# A nanobody against an archaeal LexA repressor DNA-binding domain-containing protein

Target sequence: MTCELSEYELDILYKIVRKNRWCKKHISQDDIVRGFPSHDIGIYKNAIKSLIKKGLLVCYKSKGRNDVCIPKRNRATIIEIFDAHNFEIWFIR

Starting nanobody (VHH) sequence: QVQLVESGGGLVQAGGSLRLSCAASGSNYSYDNMGWYRQAPGKERELVAAIDFDDGSTYYADSVKGRFTISRDNAKNTVYLQMNSLKPEDTAVYYCAAVIQYRGRPYWGQGTQVTVSS

Modelled complex:
């Protein structure tokens, strides 16, 4: 089943996958949004919340931060999502 | 915005060589990876070769391994595809693709025709 995701949600997933954060490692939400245009930061933070609600991301509280990662069980779903949206993911096949 | 300009395509006899270039505009962008796709008439577009800008790792389709080499210019946002031992089945429009700033949807060039005569 392919989820309907915004371009912002897709960008978030892609960055986490590029950073290899499959829940053996996690990444802070500030680090995820660093590098996106500053006027879009709020939109990207909302996309993270949406992905957590959809179960594609898991949130961990760490020393006052809310870190996130993609559980390995979601790998096949993530690949299907990227393939359906014509993302280039040769590095994780 | 990001613009990709391919060059170096043309007509070549089987067994010959061509070198494709792709120059990416927008020098203020970080690039995650760049690559080459091709599309032959009546076929779907396929990934031919790609290079990661962080660690330099590469990908090659099985049909081109040992014959094609992807490389980048360290000083520029430019990638090259050296195509050796060309075969008629390599005939296609070759498209450059680039992924920037962790945005996984690639930007595409307009394509350059490669024709390999037998």
């Amino acid at each position: 089943m392919t989820c309907e995701l915004s371009e912002y949600e897709l960008d978030i997933l892609y960055k986490i996958v590029r950073k290899n954060r499959w829940c053996k490692k996690h990444i802070s939400q500030d680090d995820i949004v660093r590098g996106f245009p500053s006027h879009d930061i709020g939109i990207y933070k909302n996309a993270i919340k949406s992905l957590i609600k959809k179960g594609l991301l898991v949130c961990y509280k760490s020393k006052g931060r809310n870190d996130v990662c993609i559980p390995k069980r979601n790998r096949a779903t993530i690949i299907e999502i990227f393939d359906a949206h014509n993302f280039e993911i040769w590095f994780i096949r | 915005q990001v613009q990709l300009v391919e060059s170096g395509g043309g007509l070549v006899q089987a067994g010959g060589s061509l070198r494709l270039s792709c120059a990416a505009s927008g020098s203020n962008y970080s690039y995650d990876n760049m690559g080459w796709y091709r599309q032959a008439p009546g076929k779907e577009r396929e990934l031919v070769a790609a290079i990661d800008f962080d660690d330099g790792s590469t990908y090659y389709a099985d049909s081109v391994k040992g014959r094609f080499t992807i490389s980048r210019d360290n000083a520029k946002n430019t990638v090259y595809l050296q195509m050796n031992s060309l075969k008629p089945e390599d005939t296609a429009v070759y498209y450059c693709a680039a992924v920037i700033q962790y945005r996984g949807r690639p930007y595409w060039g307009q394509g350059t025709q490669v024709t390999v005569s037998s």

Residues are numbered sequentially along each chain, without an antibody numbering scheme. The site on the target combined helical residues (L10, D11, Y14, K15, R18, K19 and Y44) with loop residues (F36, P37 and N86 to F91). At the start, the binder's D32, D52 and D54 formed salt bridges with target R18, its L47, A50 and Y59 lay against target W90, and its CDR3 reached both helix and loop.

All structures and binding effects described here came from computation, not from experiment. Each round was compared with the parent, the best design up to that point.

## CDR3 and the neighbouring loops

Round 1 made the replacement Q101E in CDR3, and predicted binding was essentially unchanged. The glutamine had only grazed target G35, and the glutamate only grazed target F36, so the new charge apparently had little to act on. The parent was kept.

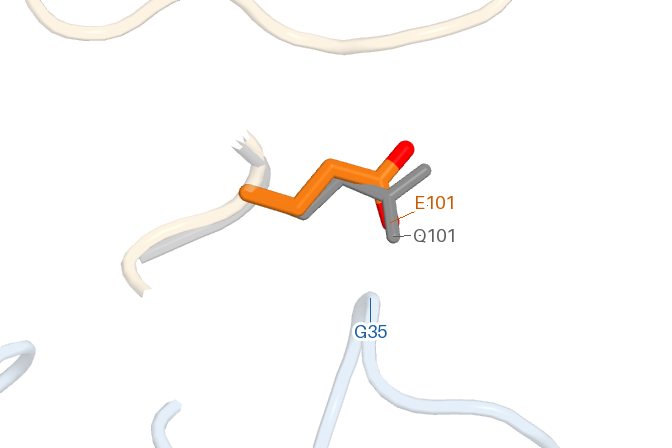
Q101E near target G35, with the old side chain gray, the new one orange and target residues blue. Dashes in these pictures mark polar contacts in a single prediction; some don't hold up in repeat predictions, and the text doesn't count them.

In round 2, Y59F + Y102K was predicted to impair binding. In the parent, Y59 in CDR2 rested on target W90, and Y102 in CDR3 on target K15 and K19. The variant could not be placed reliably. A lysine among lysines may have been repelled, but the two replacements were not separated.

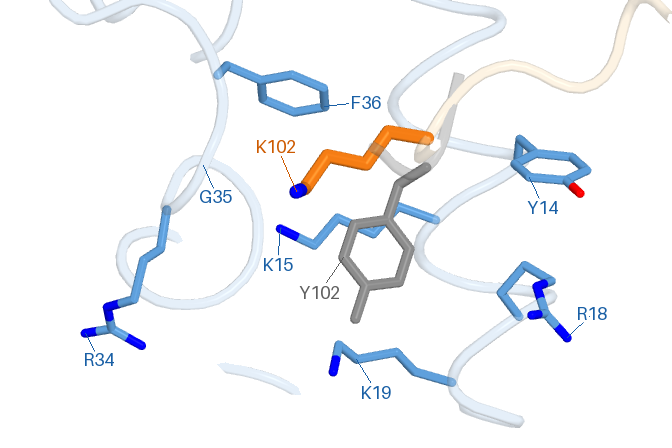
Y102K with target K15, R18, K19 and F36.

Round 3 tested N33F in CDR1, and the modelled interface improved. The asparagine's hydrogen bond to target Y14 gave way to contact between the phenyl ring and target E88. That exchange alone hardly explained the gain, although a ring plausibly suited the aromatic surroundings. This variant became the parent.

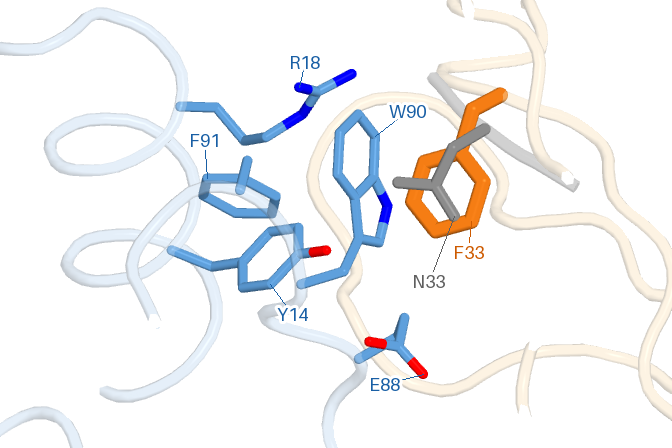
N33F among target Y14, R18, E88, W90 and F91.

For Y102E, in round 4, the predicted effect was negative. The tyrosine had lain along target K15, R18 and K19. The glutamate formed salt bridges with both lysines but lost R18. Exposed salt bridges often repay little of the cost of shedding water, and a broad ring may have covered these long side chains better.

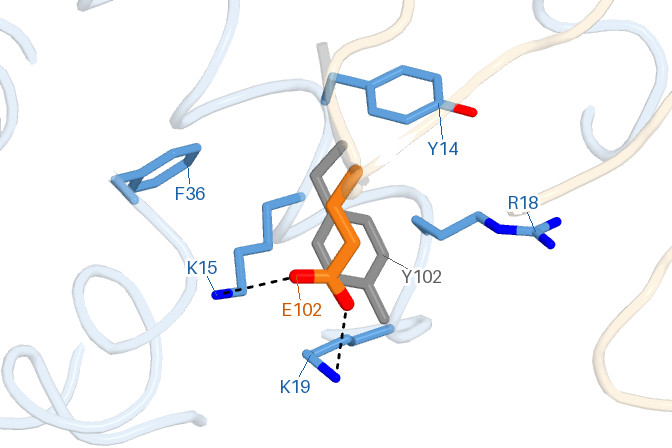
Y102E facing target K15, R18 and K19.

## Around target R18, W90 and H85

Round 5 combined F33L + D52G, and predicted binding was reduced. The binder's L33 touched target R18, W90 and F91 as well as E88, while glycine at CDR2 position 52 gave up the salt bridge to R18. Wider contact thus did not ensure a better prediction, though either replacement could have been responsible.

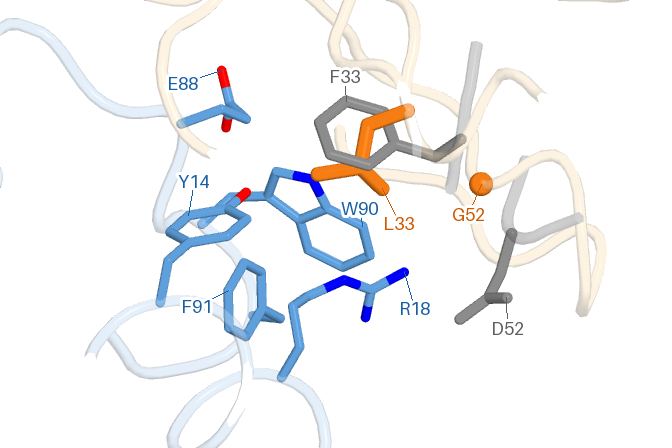
F33L + D52G with target Y14, R18, E88, W90 and F91.

With R105H in round 6, the modelled interface deteriorated. Histidine preserved this CDR3 residue's hydrogen bond to the backbone of target H85 and its contact with F87, but lost the salt bridge to E7, probably through being shorter and largely uncharged. The backbone hydrogen bond between binder G104 and target E88 also disappeared.

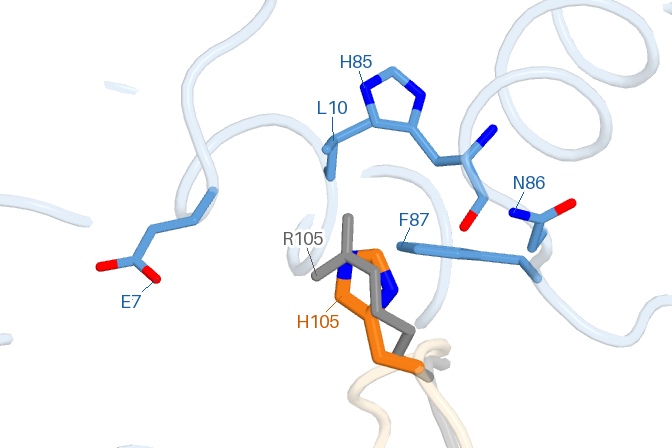
R105H near target E7, H85 and F87.

Round 7 brought D52P + Y59E, both in CDR2, and was predicted to impair binding. Proline touched target W90 instead of pairing with R18. E59 still met W90, but without an aromatic ring. Either loss could have outweighed the contacts gained elsewhere, and the round 3 design remained the parent.

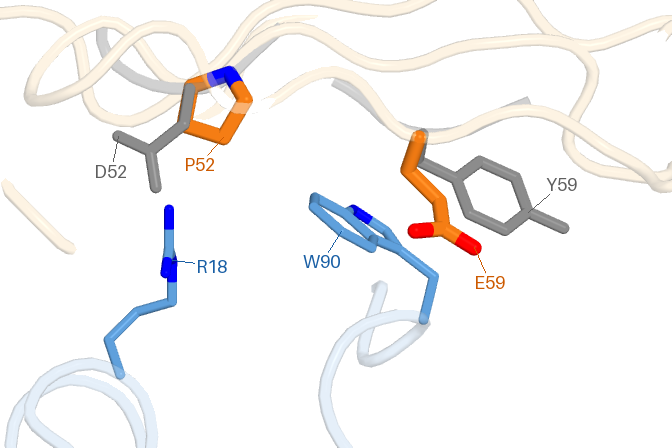
D52P + Y59E beside target R18 and W90.

## The surface around target Y14

In round 8, the predicted effect of Y29F + G104A was positive. Position 29 in CDR1 had no lasting target contact with either ring. In CDR3, G104 had made a backbone hydrogen bond to target E88, whereas A104 nestled against target L10, Y14 and F87 and bonded through its backbone to D11.

The surrounding contacts shifted too: binder D32 gained a hydrogen bond to target Y14, and F33 moved from E88 toward R18, while R105 lost its salt bridge to E7. Both replacements were carried forward.

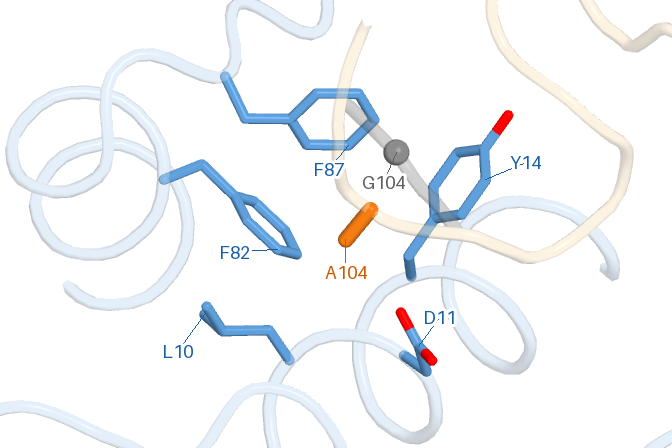
G104A among target L10, D11, Y14 and F87.

Round 9 tried F33L alone, and predicted binding was sharply reduced. Phenylalanine in this parent spanned target Y14, R18, W90 and F91, while leucine reached only W90 and F91. Hydrophobicity alone seemed insufficient here, and the size and flat face of the ring probably mattered.

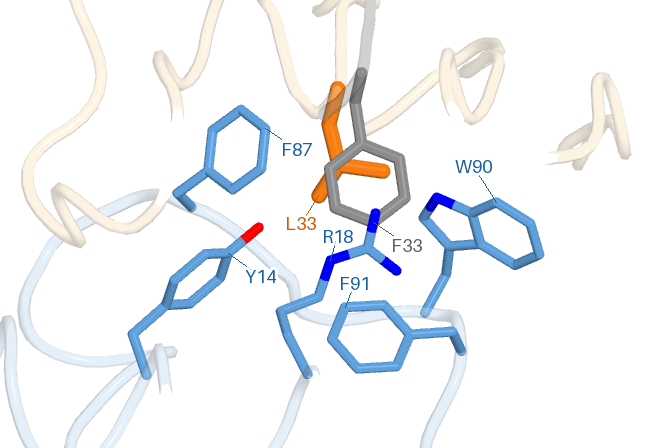
F33L with target Y14, R18, W90 and F91.

The reversal A104G, in round 10, was predicted to impair binding. Glycine returned to the backbone of target E88, abandoning L10, Y14 and F87, and binder D32 lost its hold on Y14. Because F29 stayed in place, this round isolated the value of alanine. Its methyl group probably filled a small hydrophobic recess and steadied the loop.

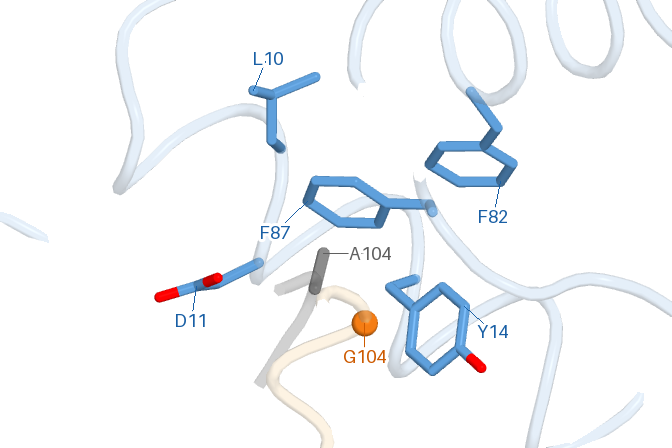
A104G with target L10, D11, Y14 and F87.

Round 11 paired Y31F + F33N in CDR1, and the modelled interface deteriorated. Position 31 made no persistent target contact before or after. N33 hydrogen-bonded to target Y14 and W90 but lacked the ring's contacts with R18 and F91. Losing the ring was the likelier cause, in keeping with round 3.

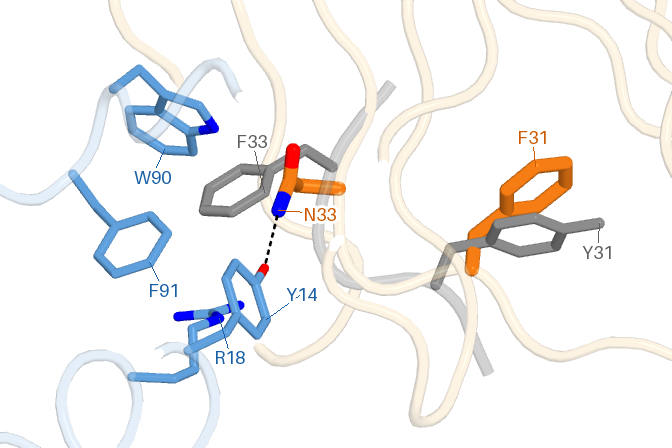
F33N + Y31F with target Y14, R18, W90 and F91.

## CDR2 and the approach to target R18

For D54W + R103N in round 12, the predicted effect was strongly negative. In the parent, D54 in CDR2 only brushed target R18, and R103 in CDR3 lay loosely near target D11, Y14, F36, P37, Y44 and F87. No dependable binding arrangement emerged for the variant. Added bulk or lost charge might have been responsible, but the light parental contacts did not explain so large a drop.

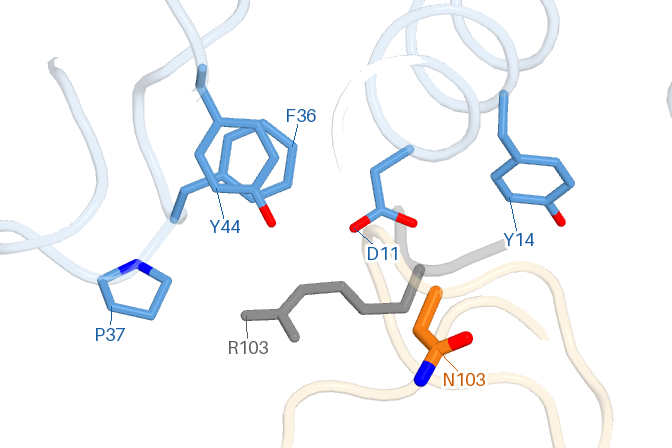
R103N near target D11, Y14, F36, P37 and Y44.

Round 13 introduced T58F in CDR2, and predicted binding fell steeply. Neither residue made lasting contact with the target, yet binder F33 lost target R18 and F91, and binder A50 lost W90. The effect was presumably indirect, perhaps because the bulky ring disturbed how CDR2 was supported.

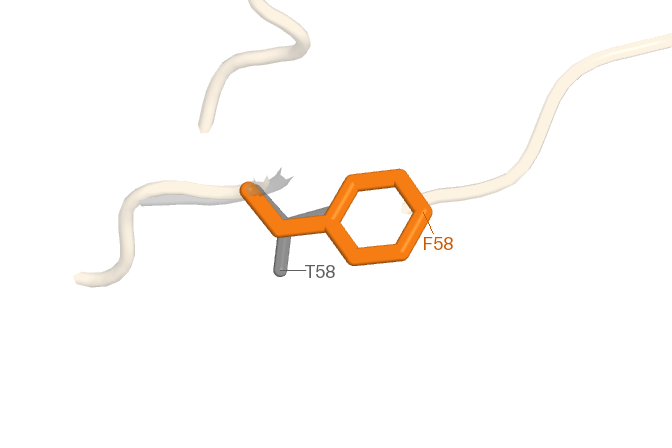
T58F, with the old binder laid onto the new pose and no target residue close enough to draw.

In round 14, D52N + I100K was predicted to impair binding. Neutral N52 only skimmed target R18, although binder D54 took up a salt bridge there. CDR3 position 100 stayed in marginal contact with target Y14. The lost charge at 52 was a plausible cause, but the added lysine could not be excluded.

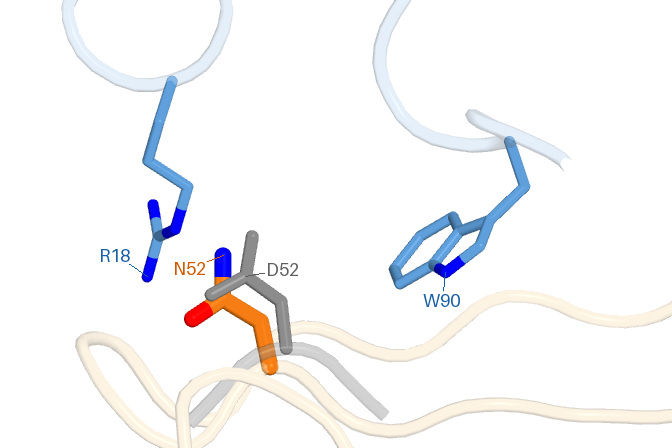
D52N beside target R18 and W90.

Round 15 tested D32N + Y59F, and the predicted effect was negative. In CDR1, N32 kept the backbone hydrogen bond to target R18 but lost the salt bridge, along with the hydrogen bond to Y14. F59 lay against target W90 as tyrosine had. The contacts pointed toward D32N, without isolating it.

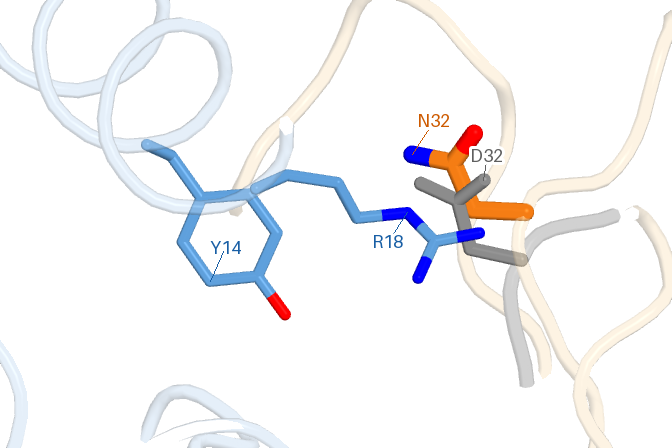
D32N with target Y14 and R18.

## CDR3 and the target's N86 to F91 loop

With F33N + A104G in round 16, the modelled interface deteriorated markedly. N33 offered a hydrogen bond to target Y14 in place of broad ring contact, and G104 only brushed target D11, Y14 and F87. Binder R105 regained its bonds to target E7 and H85, which evidently did not make up for the lost packing.

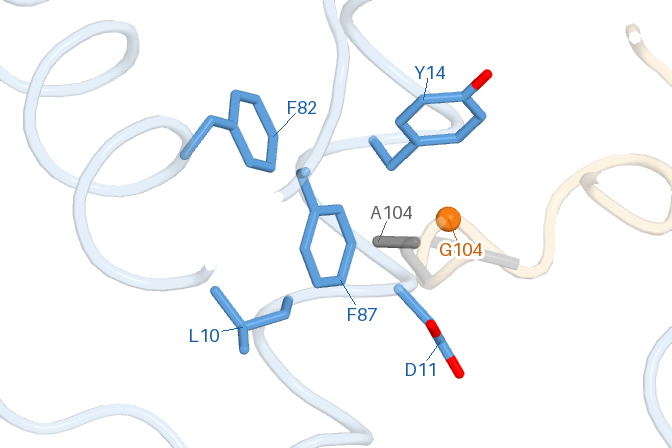
A104G near target L10, D11, Y14 and F87.

Round 17 combined Y31F + P106R, and predicted binding was improved. Position 31 again stayed clear of the target. In CDR3, proline had only grazed target N86 and F87, whereas arginine hydrogen-bonded to the backbone of E88. A long hydrogen-bond donor plausibly suited that loop, although neither replacement was tested alone. Both entered the parent.

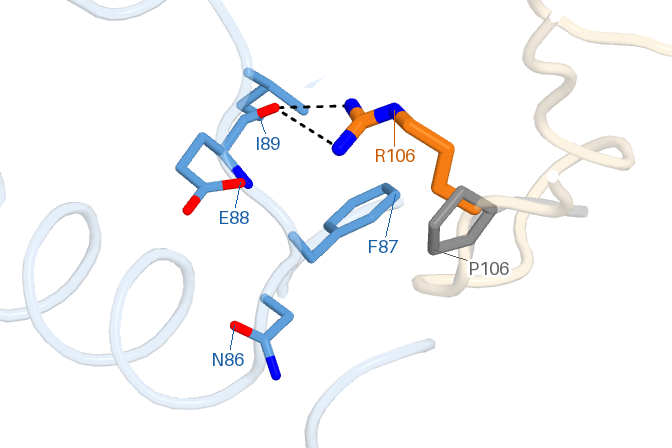
P106R alongside target N86, F87, E88 and I89.

In round 18, the predicted effect of Y102L + R105Q was strongly negative. The parent's Y102 rested against target K15 and F36, while R105 made only slight contact with target F87. The variant's placement was too uncertain to assign contacts. Removing the ring at 102 matched earlier setbacks, but the lost charge at 105 may also have counted.

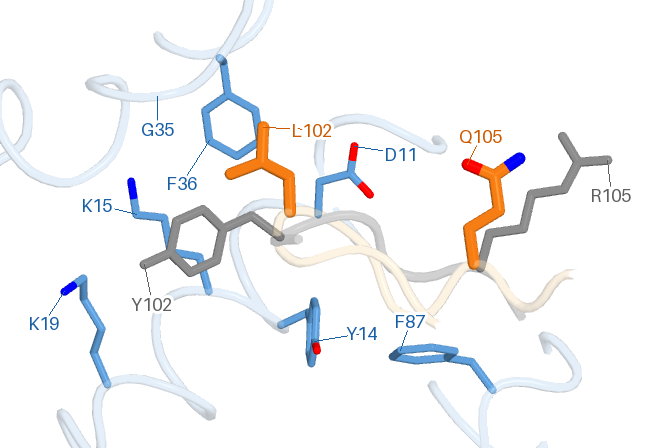
Y102L + R105Q laid onto the earlier design's pose, with target K15, K19, F36 and F87.

Round 19 made D52E + R105F, which was predicted to impair binding severely. E52 kept the salt bridge to target R18, and F105, like the arginine, was barely in reach of target F87. Binder F33 lost contact with R18, perhaps because the longer acid repositioned it. These modest changes did not account for the size of the drop.

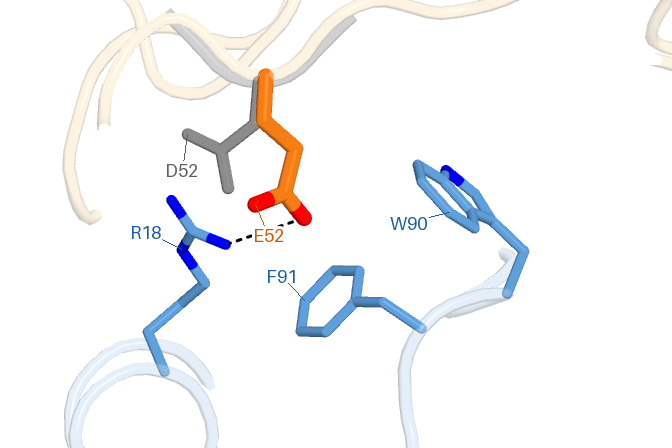
D52E with target R18, W90 and F91.

## What the target asks of a binder

The best design was that of round 17, carrying Y29F + Y31F + N33F + G104A + P106R. Its interface was modelled with confidence, and its predicted binding was far better than at the start.

Final sequence: QVQLVESGGGLVQAGGSLRLSCAASGSNFSFDFMGWYRQAPGKERELVAAIDFDDGSTYYADSVKGRFTISRDNAKNTVYLQMNSLKPEDTAVYYCAAVIQYRARRYWGQGTQVTVSS

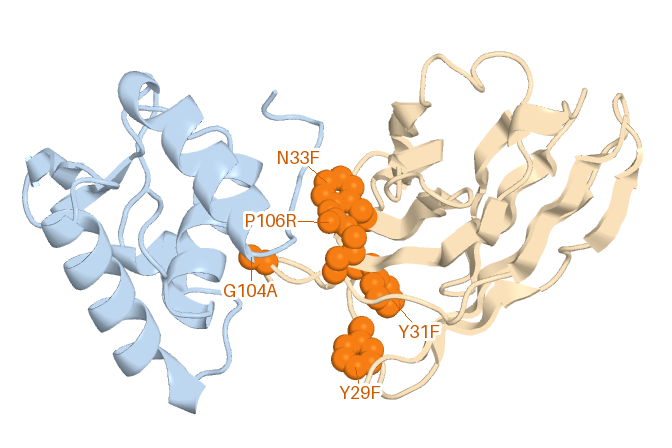
The final complex, with the target pale blue, the binder pale orange and the side chains that differ from the start as orange spheres.

The predictions most clearly favored phenylalanine at binder position 33, against target R18, W90 and F91, and alanine at 104, against target L10, Y14 and F87. They also favored keeping aspartates at 32 and 52 to pair with target R18, although those positions were only changed alongside others. Binder L47, A50 and Y59 covered target W90, V99 met target Y14 and F87, and tyrosine was preferred at 102, beside target K15 and F36. Arginine at 106, bonded to the backbone of target E88, belonged to a favored pair of replacements.

The predictions argued against leucine or asparagine at 33, glycine at 104, glutamate at 102 and phenylalanine at 58. Every variant that replaced R103 or R105 also fared worse, so even lightly engaged residues called for caution. Overall, the models favored close nonpolar packing around target Y14, F87 and W90, with short acidic side chains at R18, over simply adding salt bridges.